A binder for this site on the XRE family transcriptional regulator from Actinomadura has to handle two kinds of chemistry. The target's N-terminal helix offers a largely hydrophobic face, while the neighbouring loops and helices present hydroxyls and charges that are costly to bury without partners. All structures and outcomes here come from computation, with no measured affinities behind them.

Target sequence: MPCIFLLKFRRVARMASRITHGPAIKAIRKALGIRQDALAQQVGISKSYLSRIENAVEVPELNATTKRLADRLGVPLDAITYPVPDAALLQESA

The starting binder, built from three helices: SVEAVDRLPVEEQIEILERALEDMERFIRFLERRLRRAERALARADEDDRFYIEGLRSQIREIRRYLRETREIRRETREWIRERRQ

Backbone model:
């Protein structure tokens, strides 16, 4: 029974700690032959914002746009996200 | 493994859970900082960039959900420990 608290917390921490992997989005988009402006239109964001994401100028946490990008590129969400490094989780209180 | 914790003596279970509570406290502070940043970005966003704004609102809702869930787990864990010490 006490392990359930550890499992619940670990699950929340994993879900809440994923960030968008912009360079992976760019690589997959180019491999599929999709233009940047076309992908931006299809997921409902500006080309400028998609460009900032792809080049890691913007590094948003996993959100609805990230999910739409995965769906549109036909890849699982894990292909275009990765966990926040442990150092980032610890930096403000350690 | 995590499942092995249930087979440990209760004193060791409490020690492991108290360390987890420290981790939950750090994670709550991390989420609160992320929430404040997202709220500031929303306040400064160009109102014509409607999908960017909706993305920020979705992010804020998700962070708030994770905060509620983590705080609930923290509360339940504290209560479980308290019951065992009585």
């Amino acid at each position: 029974m006490p392990c359930i608290f550890l499992l619940k917390f670990r699950r929340v921490a994993r879900m809440a700690s994923r960030i968008t992997h912009g360079p992976a989005i760019k690589a997959i988009r180019k491999a599929l032959g999709i233009r940047q402006d076309a992908l931006a239109q299809q997921v409902g964001i500006s080309k400028s914002y998609l460009s900032r994401i792809e080049n890691a100028v913007e590094v948003p946490e996993l959100n609805a746009t990230t999910k739409r990008l995965a769906d549109r590129l036909g890849v699982p969400l894990d292909a275009i996200t990765y966990p926040v490094p442990d150092a980032a989780l610890l930096q403000e209180s350690a | 493994s995590v499942e092995a914790v249930d087979r440990l003596p209760v004193e060791e279970q409490i020690e492991i859970l108290e360390r987890a509570l420290e981790d939950m406290e750090r994670f709550i502070r991390f989420l609160e900082r992320r929430l404040r940043r997202a709220e500031r970005a929303l306040a400064r966003a160009d109102e014509d960039d409607r999908f960017y704004i909706e993305g920020l609102r979705s992010q804020i809702r998700e962070i708030r959900r994770y905060l509620r869930e983590t705080r609930e787990i923290r509360r339940e864990t504290r209560e479980w420990i308290r019951e065992r010490r009585q």

## Variant 1: V2I

V2I was predicted to be neutral. Binder Val2, in the first helix, already lay against target Cys3, Leu6 and Leu7. Isoleucine kept these contacts and reached target Arg10 to no evident advantage, so the starting design remained the current lead.

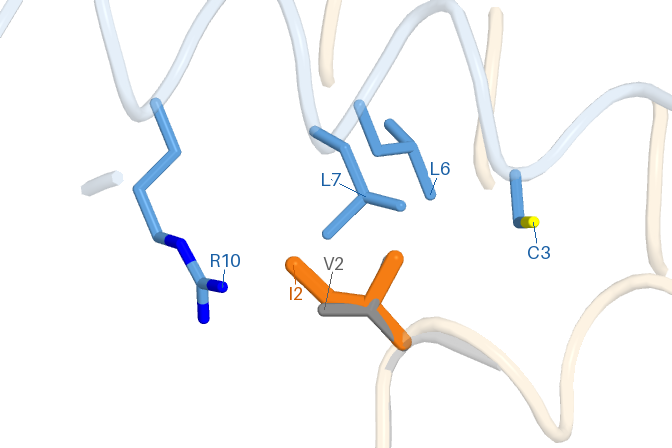
V2I beside target Cys3, Leu6, Leu7 and Arg10, with the old side chain gray, the new one orange and the target's residues blue. Here and below, any dashes link polar atoms that lie close in one sampled model; the text follows the consensus of the predictions, so the two can differ.

## Variant 2: A20S+F51E

The pair A20S+F51E was also predicted to be neutral and was not kept. Like alanine, binder Ser20 only grazed target Leu6 and Phe9. In the third helix, Glu51 traded phenylalanine's contact with target Gly44 for hydrogen bonds to Ser46 and packing on Tyr49. Those bonds may only have repaid the cost of desolvating a carboxylate.

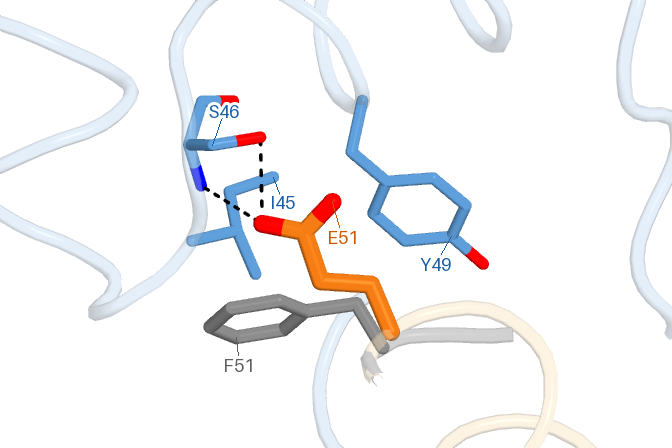
F51E with target Ile45, Ser46 and Tyr49.

## Variant 3: I63L

For I63L the prediction was neutral, leaving the current lead in place. Both isomers sat in the third helix at the fringe of target Glu61, and neither could hydrogen-bond to it.

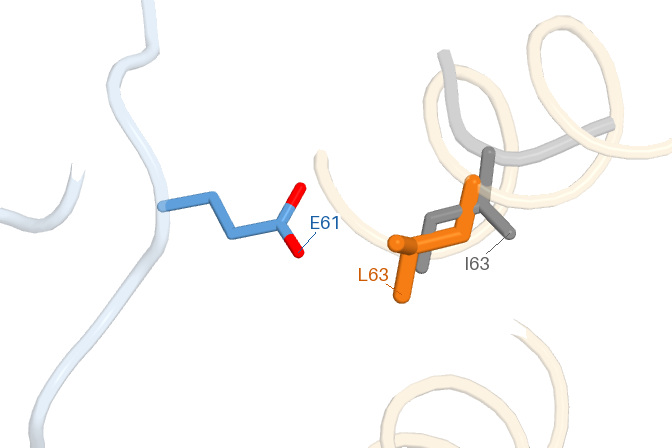
I63L near target Glu61.

## Variant 4: Q59N+I73F

Q59N+I73F was predicted to be neutral and was set aside. Binder residue 59 moved from the edge of target Glu61 onto Asn63. Phe73 kept isoleucine's contacts with target Lys8 and Phe9 but exchanged Phe5 for Val12. Salt bridges came and went elsewhere, so gains and losses may have cancelled.

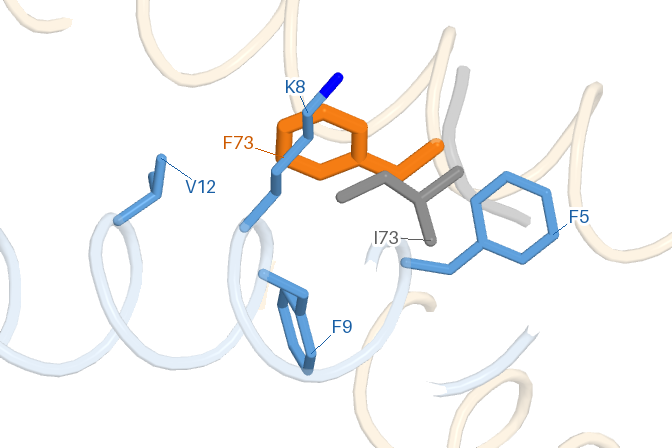
I73F among target Phe5, Lys8, Phe9 and Val12.

## Variant 5: I63Y

I63Y, too, was predicted to be neutral and was dropped. Tyrosine packed against target Glu61, which isoleucine had scarcely reached, but formed no hydrogen bond. Bulk alone apparently offered little beside this carboxylate.

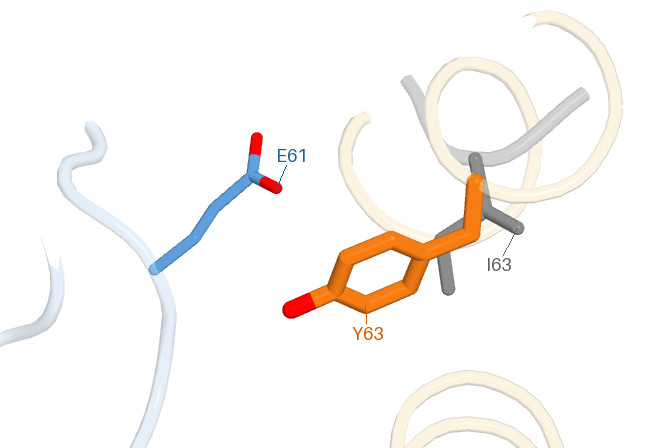
I63Y beside target Glu61.

## Variant 6: Y52R+G55D

Y52R+G55D was predicted to be beneficial and became the current lead. Binder Arg52 largely gave up tyrosine's packing on target Tyr49. A turn further along the third helix, Gly55 had hardly met the target, whereas Asp55 packed on Tyr49 and hydrogen-bonded to target Tyr49 and Thr65. A carboxylate suits two hydroxyl donors, making this a plausible source of the gain, although the changes were not separated.

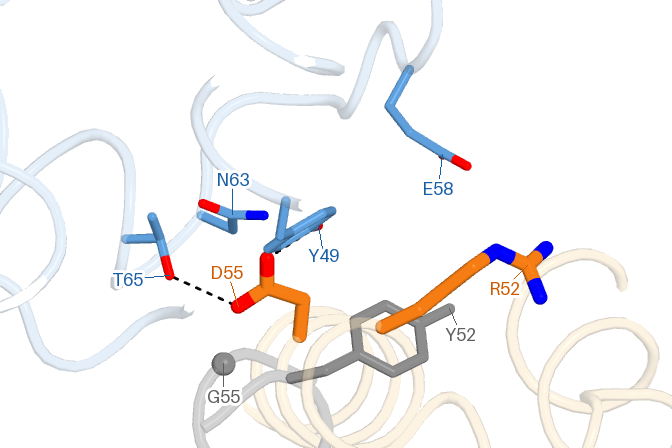
G55D and Y52R with target Tyr49, Glu58, Asn63 and Thr65.

## Variant 7: I63N

On this new background, I63N was predicted to be beneficial and was carried forward. Isoleucine had no persistent target contact, while asparagine hydrogen-bonded to target Glu61. Its amide probably supplied the well-placed donor that the earlier side chains had not. Binder Arg33 also gained a hydrogen bond to the backbone of target Ala88.

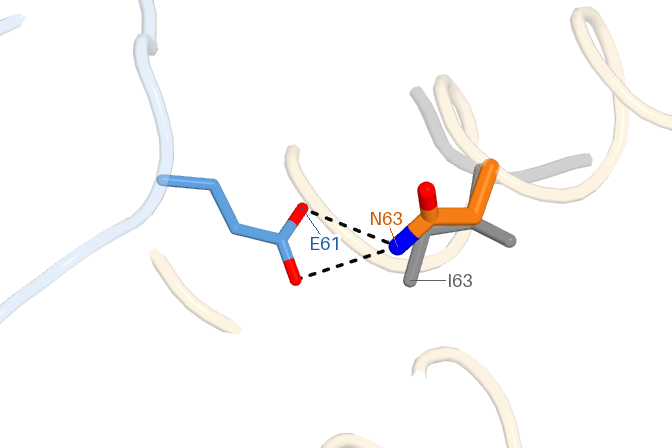
I63N next to target Glu61.

## Variant 8: E3T+N63D

E3T+N63D was predicted to be deleterious, so the current lead stood. Binder Thr3 settled against target Cys3, which glutamate had only brushed. Asp63 replaced the hydrogen bond to target Glu61 with a close approach of like charges, the likelier culprit, and binder Arg33 lost its backbone bond.

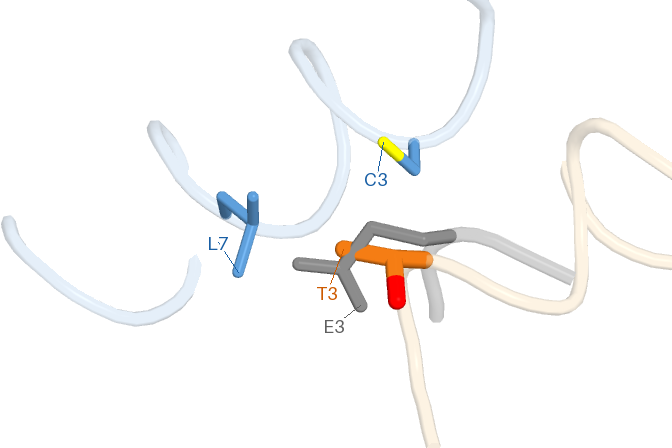
E3T with target Cys3 and Leu7.

## Variant 9: F51V+R52Y

F51V+R52Y was predicted to be strongly beneficial and took over as the current lead. Binder Phe51 had by now spread across target Gly44, Ile45, Ser46 and Tyr49, whereas valine touched only Ile45. Binder Arg52 had come to pack on target Tyr49 and Glu58, forming a salt bridge with the latter. The restored tyrosine kept that packing and hydrogen-bonded to Glu58 instead.

Binder Asp49 gained a hydrogen bond to target Ser46, and binder Tyr66 gained one to the backbone of target Met15. The smaller residue at 51 may have let this end seat better, but neither change can be credited alone.

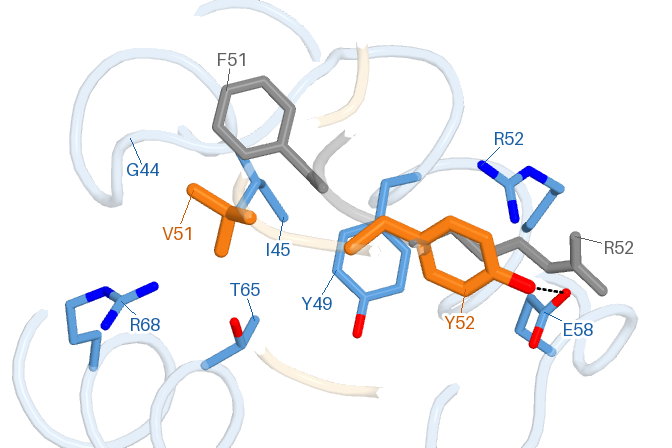
F51V and R52Y with target Gly44, Ile45, Tyr49, Arg52, Glu58, Thr65 and Arg68.

## Variant 10: D55P

By itself, D55P was predicted to be strongly deleterious and was discarded. Proline still touched target Tyr49 but lost the hydrogen bonds to Tyr49 and Thr65, and binder Asp49 lost its links to target Ser46 and Arg52. Proline also disturbs helices, so the penalty probably combined missing bonds with backbone strain.

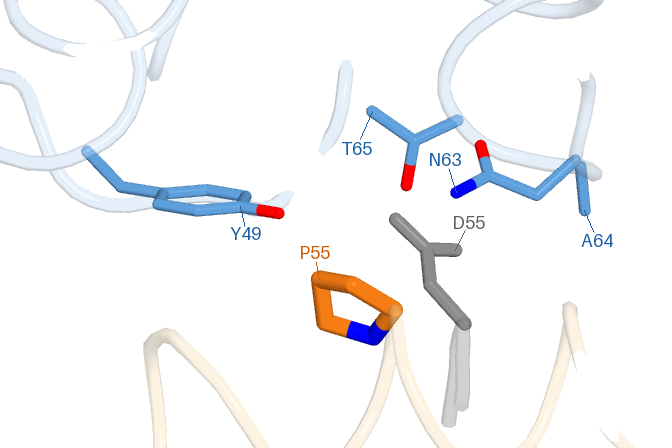
D55P with target Tyr49, Asn63, Ala64 and Thr65.

## Variant 11: D55F+Y66L

The prediction for D55F+Y66L was strongly deleterious, and neither change was kept. Binder Phe55 lay against target Leu62, Asn63 and Ala64, without aspartate's hydrogen bonds. Leu66 preserved tyrosine's packing on target Val12, Met15 and Ala16 but could not bond to the Met15 backbone. Hydrophobic contact seemed a poor replacement for these polar links.

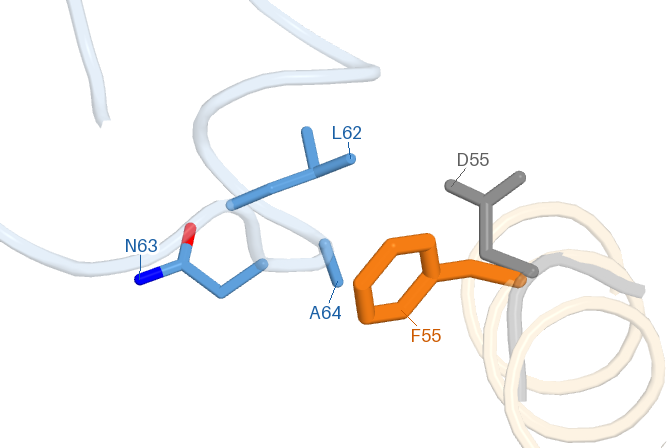
D55F against target Leu62, Asn63 and Ala64.

## Variant 12: R33F+E69P

R33F+E69P was predicted to be strongly deleterious and went no further. In the second helix, binder Arg33 had rested on target Glu92, while phenylalanine found no lasting partner. Pro69 packed on target Val12, which glutamate had only skimmed, but sat within the third helix. Helix distortion, the lost positive charge or both could have been responsible.

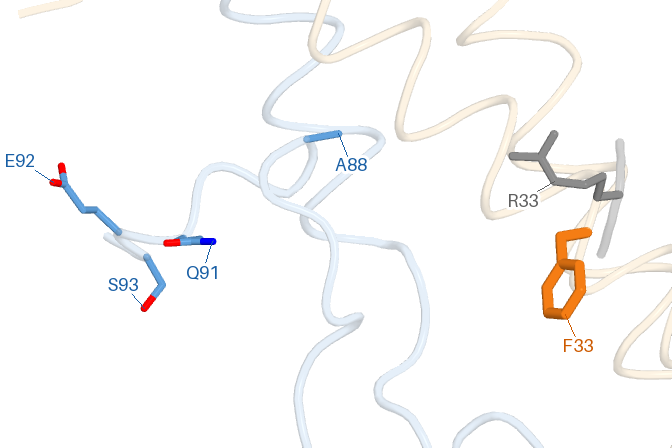
R33F near target Ala88, Gln91, Glu92 and Ser93.

## Variant 13: Q13M+I73T

Q13M+I73T was predicted to be strongly deleterious, leaving the current lead unchanged. Binder Met13 touched target Pro2 just as glutamine had. Thr73 retained target Phe5 but lost isoleucine's contacts with Lys8 and Phe9. A smaller, more polar side chain probably covered this hydrophobic face poorly, though it was not tested alone.

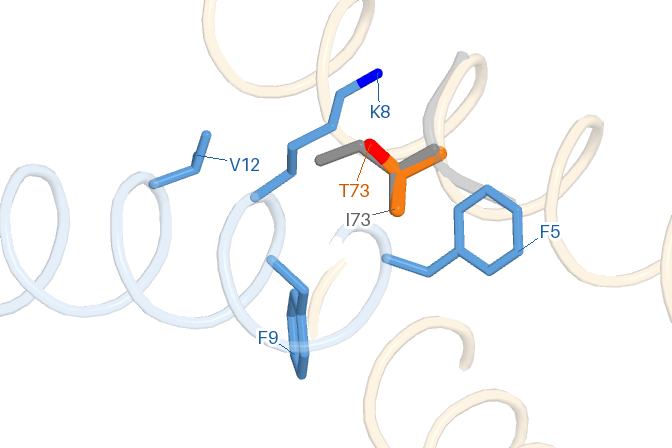
I73T with target Phe5, Lys8, Phe9 and Val12.

## Variant 14: Y52H+N63D

Together, Y52H+N63D were predicted to be deleterious and were not adopted. Binder His52 reproduced tyrosine's packing on target Tyr49 and its hydrogen bond to Glu58. Asp63 again set a negative charge beside target Glu61 in place of a hydrogen bond. Its presence in two unfavorable pairs pointed to repulsion without proving it.

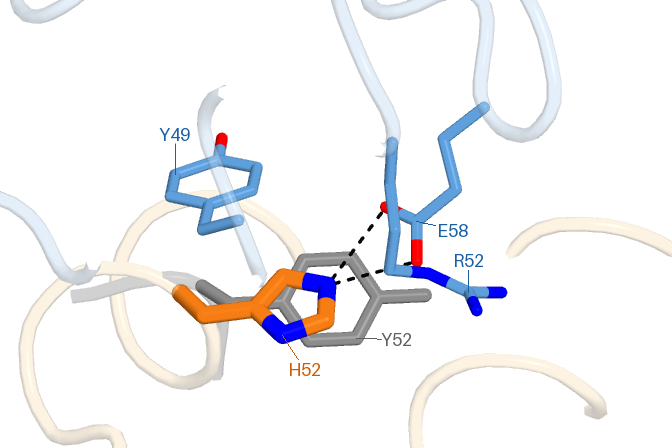
Y52H with target Tyr49, Arg52 and Glu58.

## Variant 15: Q59Y+N63S

Q59Y+N63S was predicted to be strongly deleterious and was left behind. Binder residue 59 shifted from target Glu61 to Pro60, and Ser63, perhaps too short, lost asparagine's hydrogen bond. Binder Arg34 also lost its salt bridge to Glu61, and binder Tyr52 its bond to target Glu58. The polar network around this acidic loop appeared to have come apart.

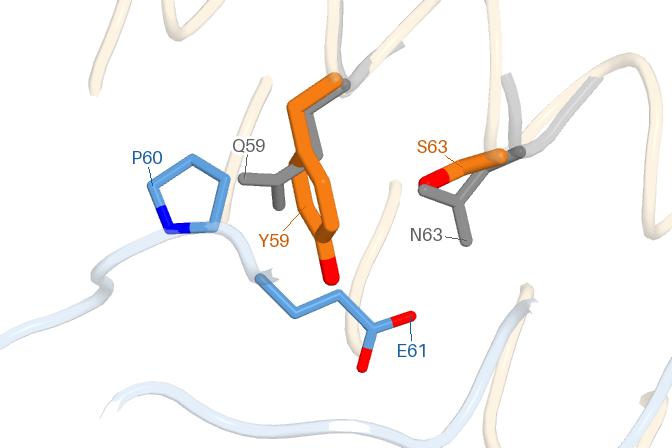
Q59Y and N63S near target Pro60 and Glu61.

## Variant 16: F27L+Y66L

With F27L+Y66L the predicted effect was strongly deleterious, so the current lead held. Binder Phe27, in the second helix, had spanned target Phe9, Ala13, Ala16 and Leu89, and leucine fell short of Ala16. Leu66 again kept its packing but lacked the bond to the target Met15 backbone. Either aromatic ring, or both, may have mattered.

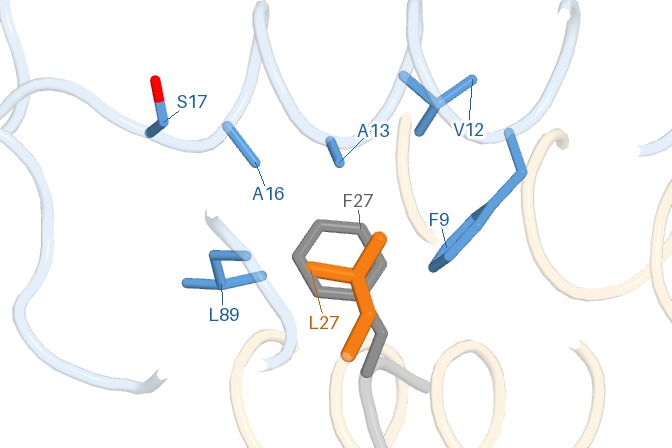
F27L among target Phe9, Val12, Ala13, Ala16, Ser17 and Leu89.

## Variant 17: D6L+R29W

D6L+R29W was predicted to be deleterious and was not retained. Binder Asp6 had touched target Met1, Pro2 and Cys3 and hydrogen-bonded to the Cys3 backbone, but leucine kept only the packing on Cys3. Trp29 gave up arginine's salt bridge to target Glu92 and found no stable contact. Both changes removed a polar interaction, which probably explained the decline.

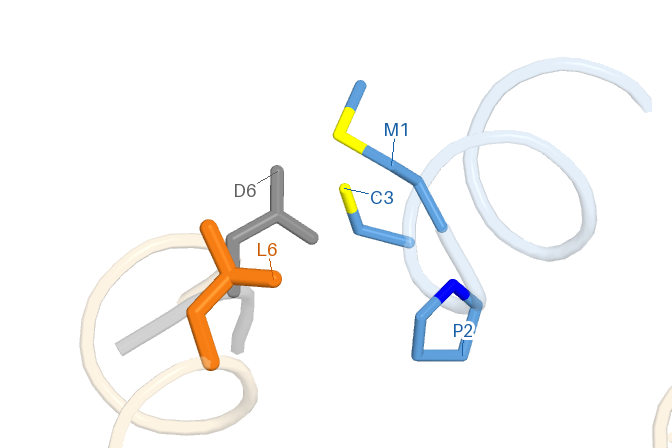
D6L with target Met1, Pro2 and Cys3.

## The final design

The best design was variant 9, which had a confidently modelled interface and was predicted to be far better than the start. It carried F51V+G55D+I63N, with binder residue 52 back to tyrosine.

Final sequence: SVEAVDRLPVEEQIEILERALEDMERFIRFLERRLRRAERALARADEDDRVYIEDLRSQIRENRRYLRETREIRRETREWIRERRQ

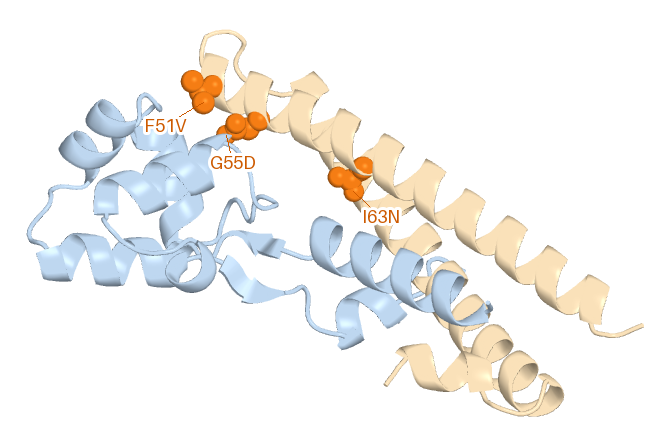
The final complex, with the target pale blue, the binder pale orange and the side chains that differ from the start as orange spheres.

## What this target wants

On the target's N-terminal helix, the predictions favored keeping broad hydrophobic cover. Binder Val2, Leu17, Phe27, Ile73 and Trp80 supplied much of it, with Tyr66 adding a backbone hydrogen bond. Variants with smaller side chains at 27, 66 or 73 fared badly, though always with paired changes, and extra bulk at 2 or 73 brought no evident gain.

The predicted gains came on the polar surface. There the favored binder had a carboxylate at 55 for target Tyr49 and Thr65, an uncharged amide donor at 63 for target Glu61, and a compact Val51 together with Tyr52, which bonded to target Glu58. Binder Asp6 at the target's N-terminus, Arg34 at Glu61, and Arg29 and Arg33 near Glu92 completed the polar rim.

The predictions argued against an acid facing target Glu61, proline within the third helix, and exchanging well-paired polar side chains for hydrophobic ones.